Researcher: The target is an Arc family DNA-binding protein from Stenotrophomonas.

Target sequence: MTADAPHFKIRLPRTLKAKLDQASRLSGLSITAEIVYRLEDSFASIETKMLEHRFDELDTVNREIDDLQAFIDKGDADKQAIENARTQLQSLQRWHELLIDQVSHLTMEVSKQQEQSPPKRASRK

Starting minibinder: SLIEKLIRFLEAIIKFAESSIKYIKRKLEEAGDDEDEKLEVLASIKEDSRLFARAVRQFPRAAILLARKLKEEQ

In silico complex, binder last:
């Protein structure tokens, strides 16, 4: 327990609490960590949120590529199944290239925002 | 080309690190002795470190996939 962290009690609607419980089970985070994560995410810029999503997509595509490559490398399947896997692998590799381009662009945009911007909450007129 | 894409990705990672250093230094100076503001700077460091780590982990994967594609085209 950090002695410096503020704390307070709040009352949550039952449906929101149920959603947080489910999210906590799926993520493996404590309910407190799940809440903190979602509140921090709500304050993030749109470009930062897009970048995080692209990283999630990269993690998924990388796992699928690894699975297909392992399936091909094992070589136990018939020739048609291996050929289908090679075709799918080519499609995933092209998607991966597009994601890298998007991540490069978004990373640059987030960097520009950090250099230019004072607080993340912009004053509206 | 794919190599140019990897170079641009690496350049973006470097720019992010540079901008994070400048941002953190500025915010730490503005915080002075204010402990609550220092805690916010630490949160920013954690957030930037997480994004940086995610980006850095992707670069060698992209390079490996490019190397495989080039071998297949031979």
């Amino acid at each position: 327990m950090t002695a410096d962290a503020p704390h307070f009690k709040i009352r949550l609607p039952r449906t929101l609490k149920a959603k947080l419980d489910q999210a906590s089970r799926l993520s493996g985070l404590s309910i407190t960590a799940e809440i903190v994560y979602r509140l921090e995410d709500s304050f993030a810029s749109i470009e930062t949120k897009m970048l995080e999503h692209r990283f999630d997509e990269l993690d998924t595509v990388n796992r699928e590529i690894d699975d297909l490559q392992a399936f091909i490398d094992k070589g136990d399947a018939d020739k048609q199944a291996i050929e289908n896997a090679r075709t799918q692998l080519q499609s995933l590799q092209r998607w991966h290239e597009l994601l890298i381009d998007q991540v490069s662009h978004l990373t640059m945009e987030v960097s520009k925002q950090q250099e230019q911007s004072p607080p993340k909450r912009a004053s509206r007129k | 080309s794919l190599i140019e894409k990897l170079i641009r990705f690496l350049e973006a990672i470097i720019k992010f690190a540079e901008s994070s250093i400048k941002y953190i230094k500025r915010k730490l100076e503005e915080a002075g002795d204010d402990e609550d503001e220092k805690l916010e700077v630490l949160a920013s460091i954690k957030e930037d470190s997480r994004l940086f780590a995610r980006a850095v982990r992707q670069f060698p994967r992209a390079a490996i996939l490019l190397a495989r594609k080039l071998k297949e085209e031979q």

Modeller: Every structure and every verdict on binding here is computed, not measured.

Researcher: The first trial swaps binder Glu47 to Ile, Ala55 to Leu, Leu65 to His and Lys69 to Arg. In order, the originals graze target Thr48, touch Phe55, contact Ile65 and His96, and pair with Glu97. What happens?

Modeller: The variant outperforms the start in silico and becomes the running best. Ile47 meets target Tyr37, Glu40 and Asp41, Leu55 adds Thr107, His65 hydrogen-bonds to Asn62, and Arg69 adds Gln93. Broader packing probably helps, though no swap is isolated.

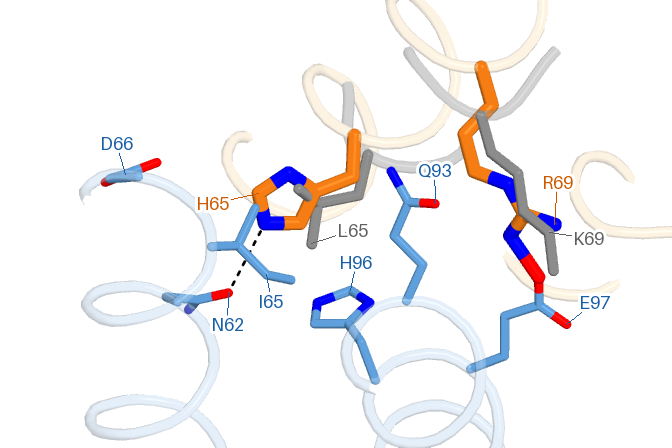
Leu65 to His and Lys69 to Arg near target Asn62 and Glu97, with old side chains gray, new ones orange and target residues blue. Dashes in these pictures mark polar contacts in a single prediction; the text goes by what most predictions agree on, which may be fewer bonds.

Researcher: What about Phe16 to Met with Ser20 to Leu? Binder Phe16 touches target Thr107 and Val110, with a backbone hydrogen bond to Ser111; Ser20 grazes target Gln114.

Modeller: Predicted binding is weaker. Met16 retains only target Thr107, and Leu20 gains nothing. The ring may fill this surface better than a flexible chain.

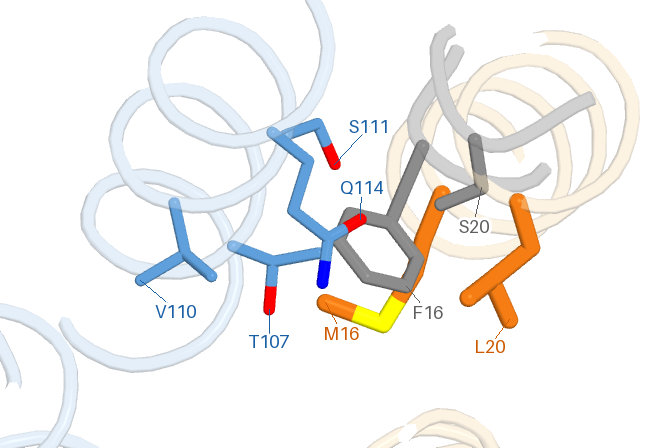
Phe16 to Met and Ser20 to Leu near target Thr107 and Gln114.

Researcher: And Leu2 to Phe with Arg26 to Tyr? The leucine touches target Glu97; the arginine hydrogen-bonds to target Ser117's backbone.

Modeller: The prediction is about level, so neither is kept. Phe2 adds target His96, and Tyr26 lies along target Pro118 through Lys120, perhaps offsetting the lost bond.

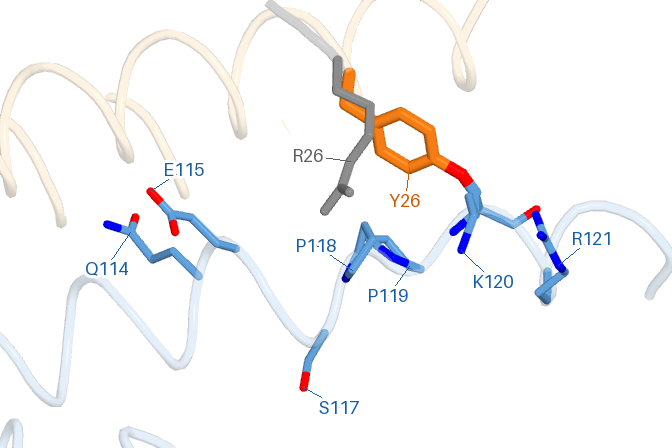
Arg26 to Tyr near target Ser117 through Lys120.

Researcher: Next come Lys5 to Leu, Phe16 to Tyr, Ser19 to Ala and Ala62 to Ser. The originals contact target Asp101, Thr107, Ser111 and Ile100, respectively.

Modeller: The set is expected to hurt. Tyr16 and Ala19 preserve their contacts, and Ser62 gains hydrogen bonds to target Asn62 and His96. However, salt bridges from binder positions 5 and 68 disappear, which may outweigh that gain.

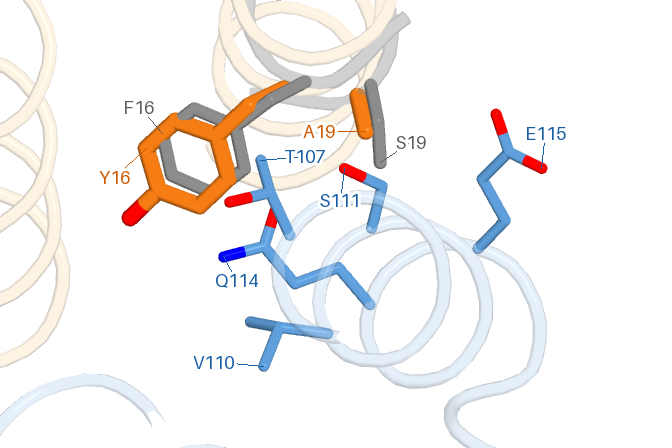
Phe16 to Tyr and Ser19 to Ala near target Thr107 and Ser111.

Researcher: How do Lys15 to Leu and Arg50 to Asp fare? The lysine pairs with target Glu115, the arginine with target Asp41 and Glu52.

Modeller: Predicted binding is far weaker, with no reliable placement of the binder. Aspartate facing two acids probably causes repulsion, though Leu15 may contribute.

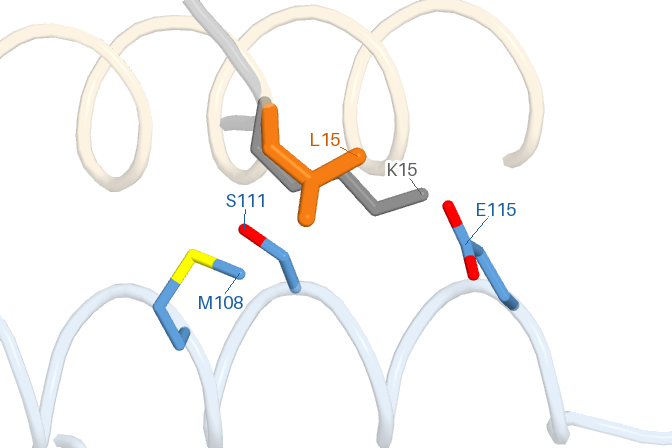
Lys15 to Leu, overlaid on the earlier pose, near target Met108 and Glu115.

Researcher: Consider Arg26 to Ile, Lys46 to Tyr, Arg61 to Ser and Arg69 to Ile. The lysine touches target Leu29 and Tyr37; the arginines engage target Ser117, Asp66 and Glu97.

Modeller: This underperforms the running best in silico. Tyr46 maintains the packing, but a hydrogen bond and two salt bridges leave with the arginines, plausibly a cumulative cost.

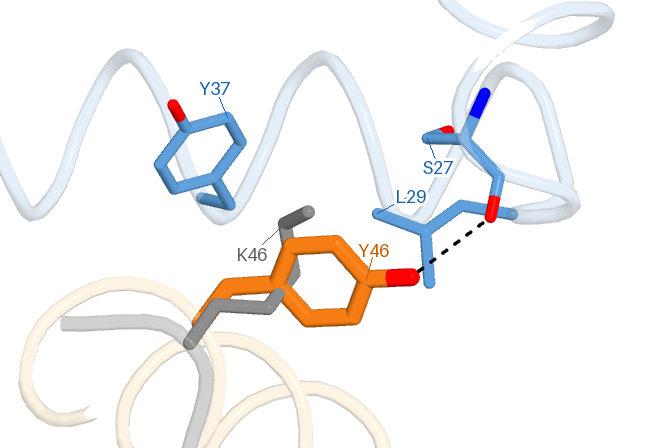
Lys46 to Tyr near target Leu29 and Tyr37.

Researcher: What of Ala12 to Val and Lys15 to Ser? The alanine sits against target Ser104, Thr107 and Met108, the lysine against Met108 and Glu115.

Modeller: This is expected to be a much weaker binder. No dependable complex emerges. Branched valine may crowd a tight spot, while serine may fall short of lysine's partners.

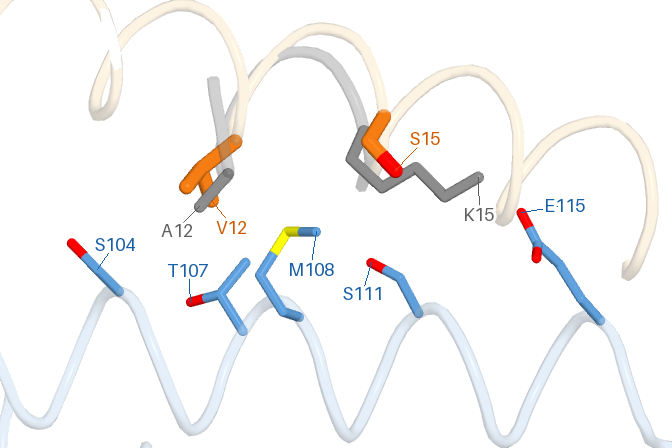
Ala12 to Val and Lys15 to Ser, overlaid on the earlier pose, near target Thr107 and Met108.

Researcher: And Lys46 to Arg with Asp48 to Asn? The lysine rests on target Leu29 and Tyr37; the aspartate skims target Gln114.

Modeller: Predicted binding is stronger, and both join the running best. Arg46 adds a salt bridge to target Glu34, and Asn48 hydrogen-bonds to target Gln114. Either link could account for the gain.

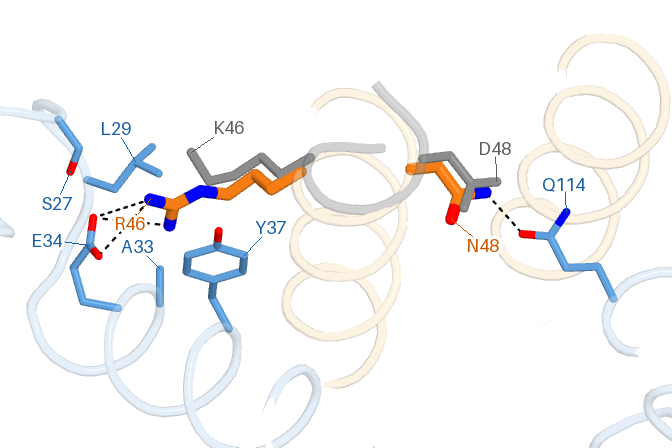
Lys46 to Arg and Asp48 to Asn near target Glu34 and Gln114.

Researcher: Next are Arg8 to Asp, Arg26 to Asn, Ala43 to Leu and Gln58 to Arg. In order, the originals graze target Ser104, bond to Gln114 and Ser117, nestle against Val36, Tyr37 and Glu40, and bond to Asp59 and Asn62.

Modeller: These are expected to hurt greatly, and the binder's position becomes uncertain. Crowding at binder position 43 and lost hydrogen bonds are possible causes.

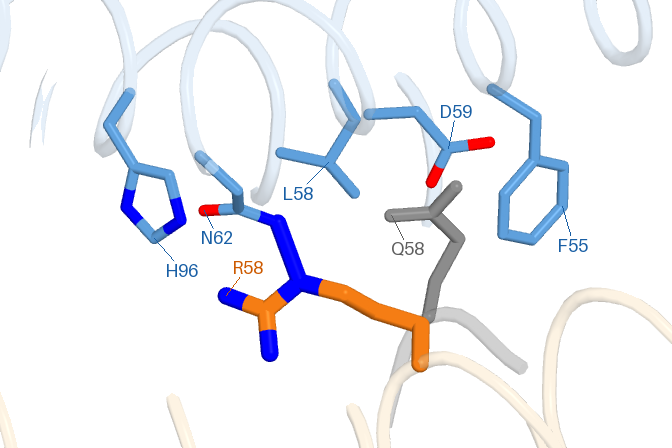
Gln58 to Arg near target Phe55, Asp59 and Asn62.

Researcher: What about Phe16 to His, Arg46 to Glu, Ile47 to Ala and Arg69 to Gln? Their target partners include Thr107, Glu34, Tyr37 and Glu97, respectively.

Modeller: The variant underperforms in silico. Glu46 and Ala47 lose steady contact, His16 hardly reaches the target, and Gln69 trades a salt bridge for a hydrogen bond. Reduced packing probably matters.

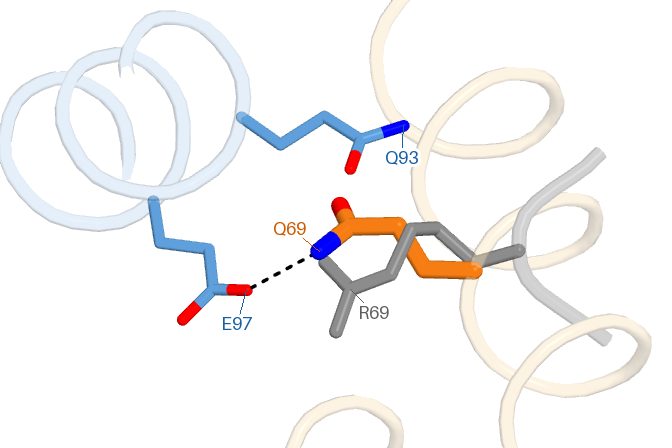
Arg69 to Gln near target Gln93 and Glu97.

Researcher: And Ala12 to Lys, Phe16 to Ile, Ala43 to Val and Arg46 to Asn? The first two originals share target Thr107, the others target Tyr37.

Modeller: Predicted binding is much weaker, without a trustworthy arrangement to inspect. Enlarging binder Ala12 is again a suspect, though never tested alone.

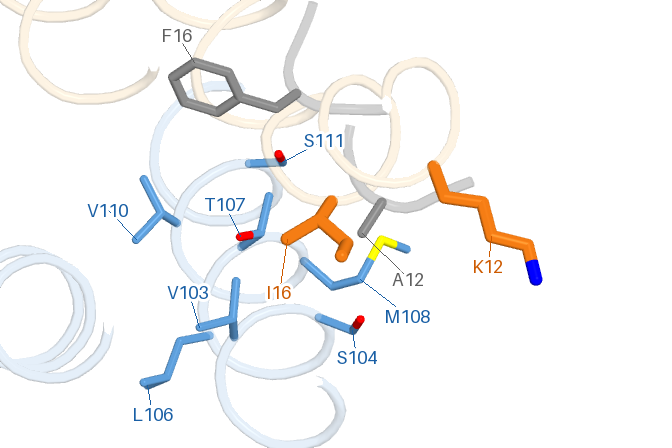
Phe16 to Ile and Ala12 to Lys, overlaid on the earlier pose, near target Thr107 and Met108.

Researcher: Take Arg46 to Met, Leu51 to Ile, Arg61 to Lys and His65 to Tyr. The originals contact target Glu34, Glu52, Asp66 and Asn62, respectively.

Modeller: It roughly ties in silico, so the running best stands. Met46 keeps its packing without the salt bridge, Ile51 touches target Phe55, and Lys61 and Tyr65 engage target Asp66. The lost bridge seems dispensable or compensated.

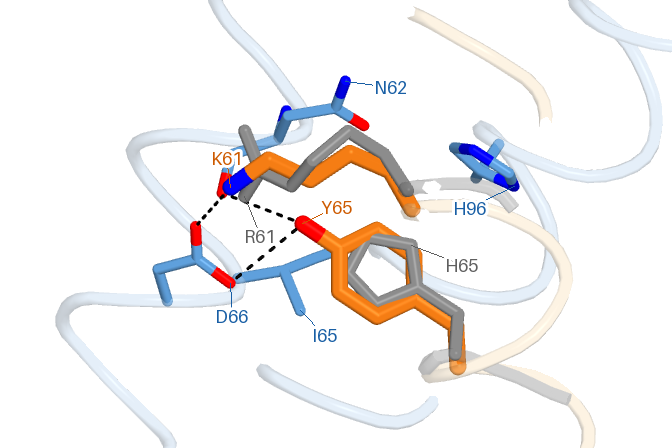
His65 to Tyr and Arg61 to Lys near target Asn62 and Asp66.

Researcher: How about Arg8 to Tyr, Phe9 to Tyr, Arg50 to Asn and His65 to Phe? In order, the originals skim target Ser104, touch Ile100 and Val103, pair with Asp41 and Glu52, and bond to Asn62.

Modeller: Predicted binding hardly moves, and none is kept. Tyr8 gains packing against target Ser104, His105 and Met108, possibly balancing the polar links lost at binder positions 50 and 65.

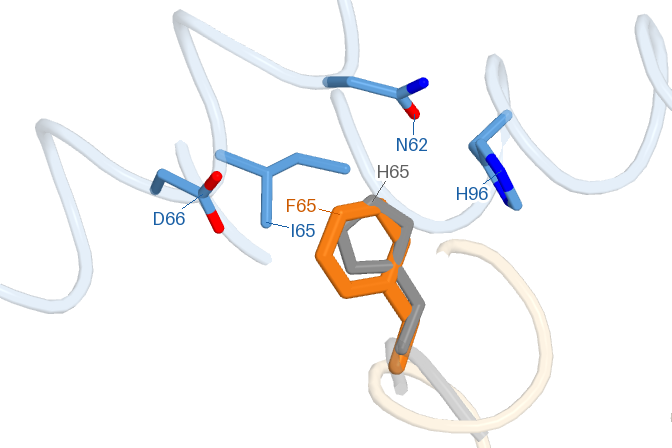
His65 to Phe near target Asn62, Ile65 and His96.

Researcher: Next are Lys15 to Tyr, Glu40 to Ser, Pro60 to Ala and Leu66 to Phe. The lysine pairs with target Glu115, binder Glu40 abuts target Glu40, and the others lack steady contacts.

Modeller: This is expected to be a stronger binder and becomes the running best. Tyr15 lies against target Met108 and Ser111 and hydrogen-bonds to Glu115. Ser40 bonds to target Glu40, Phe66 reaches target His96 and Glu97, and Ala60 gains no contact. Less repulsion and added aromatic packing are likely contributors.

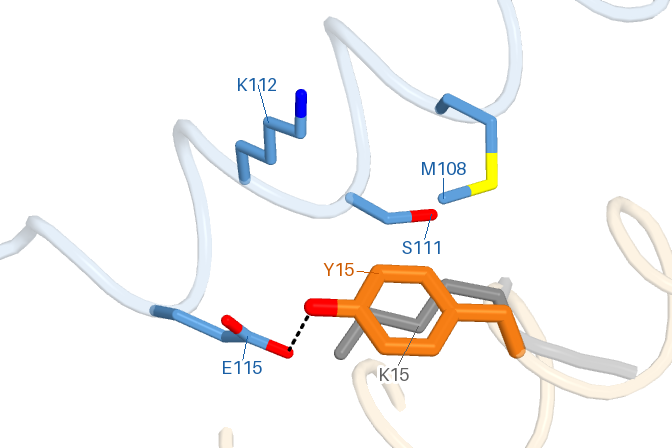
Lys15 to Tyr near target Met108, Ser111 and Glu115.

Researcher: And Arg8 to Lys, Ser19 to Thr, Tyr23 to Lys and Lys25 to Glu? The first grazes target Ser104, the next two contact target Gln114, and the fourth has no steady partner.

Modeller: The prediction is essentially unchanged, so none carries forward. Thr19 and Lys23 still reach target Gln114, which may explain the tolerance.

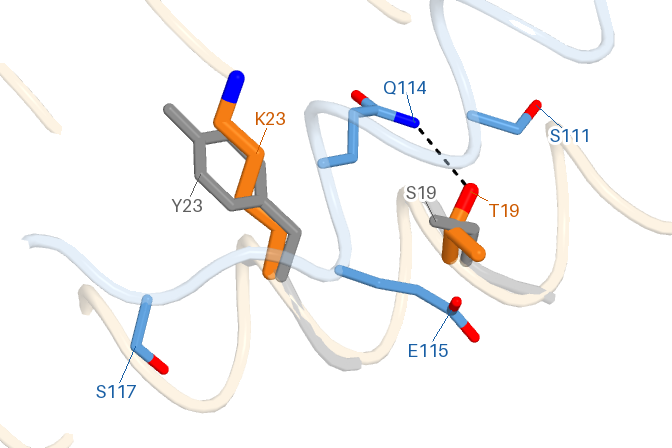
Ser19 to Thr and Tyr23 to Lys near target Ser111 and Gln114.

Researcher: What follows from Arg26 to Gln, Asp36 to Lys, Arg50 to Lys and Leu55 to Lys? Their target partners include Ser117, Ala5, Asp41 and Phe55, respectively.

Modeller: They are expected to hurt. Gln26 loses the hydrogen bonds to the target backbone, and Lys50 loses both salt bridges despite its charge. Lys55 keeps its contacts, but burying charge against target Phe55 is probably costly.

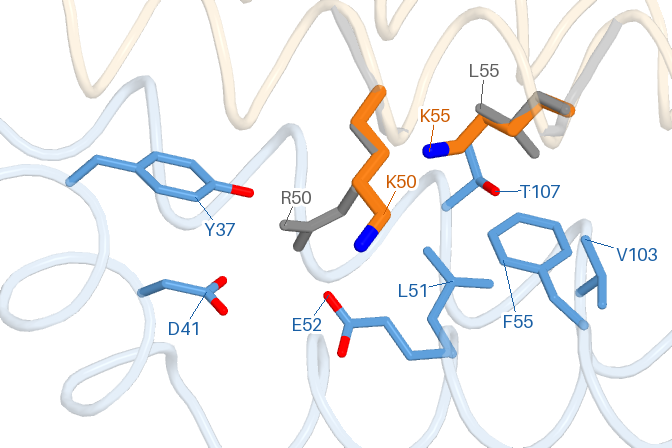
Leu55 to Lys and Arg50 to Lys near target Asp41, Glu52 and Phe55.

Researcher: Consider Phe9 to Pro, Ile13 to Pro, Ala43 to Val and Arg46 to Val. The phenylalanine touches target Ile100 and Val103, the isoleucine skims Thr107, and the others share Tyr37.

Modeller: This is expected to be a weaker binder. Pro9 loses target Val103 and Val46 loses target Leu29 and Glu34, while Val43 retains its contacts. The prolines may also destabilize the binder's first helix.

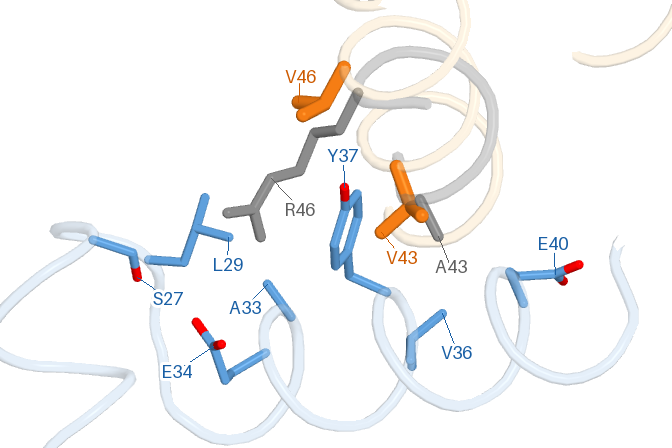
Ala43 to Val and Arg46 to Val near target Leu29, Glu34 and Tyr37.

Researcher: And Arg61 to Glu with Arg69 to Gln? These arginines pair with target Asp66 and Glu97.

Modeller: Predicted binding is similar, and the running best stays. Glu61 sits near the like-charged target Asp66, and Gln69 hydrogen-bonds to target Glu97. These two salt bridges apparently contribute little.

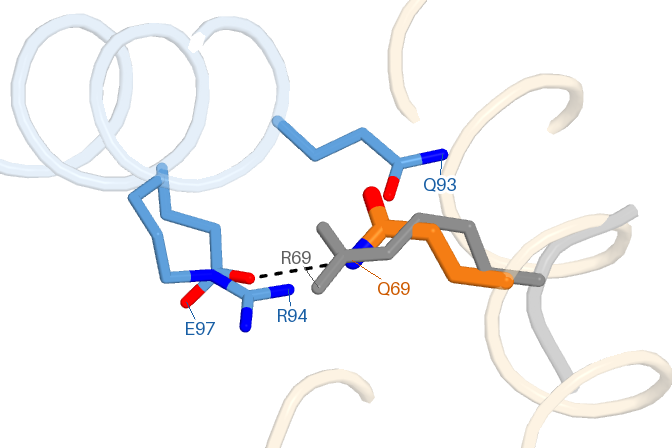
Arg69 to Gln near target Gln93, Arg94 and Glu97.

Researcher: Which design is best overall?

Modeller: The one carrying Lys15 to Tyr, Glu40 to Ser, Lys46 to Arg, Glu47 to Ile, Asp48 to Asn, Ala55 to Leu, Pro60 to Ala, Leu65 to His, Leu66 to Phe and Lys69 to Arg. It far outperforms the start in silico, with a confidently predicted interface.

Its sequence: SLIEKLIRFLEAIIYFAESSIKYIKRKLEEAGDDEDEKLSVLASIRINSRLFARLVRQFARAAIHFARRLKEEQ

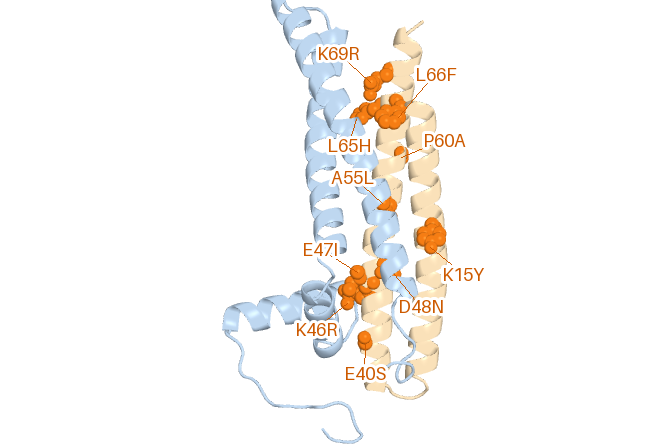
The final complex, with the target pale blue, the binder pale orange and changed side chains as orange spheres.

Researcher: What does this target want from a binder?

Modeller: The swaps come in groups, so individual preferences are inferred. On the binder's first helix, the predictions favor aromatics at 9 and 15, small Ala12 and Phe16, covering the target from Ile100 through Glu115.

On the second, they favor hydrophobic Ile47, Leu55 and Phe66, small Ala43, and a long side chain at 46 against target Leu29 and Tyr37. Neutral Ser40, Asn48 and Gln58 supply hydrogen bonds, while Arg50 and Arg54 complement target Asp41, Glu52, Asp56 and Asp59. Binder positions 61, 65 and 69 look more forgiving.

The predictions argue against bulk at binder position 12, replacing Phe16, acids at 40, 46 or 50, charge at 55, and prolines within the first helix.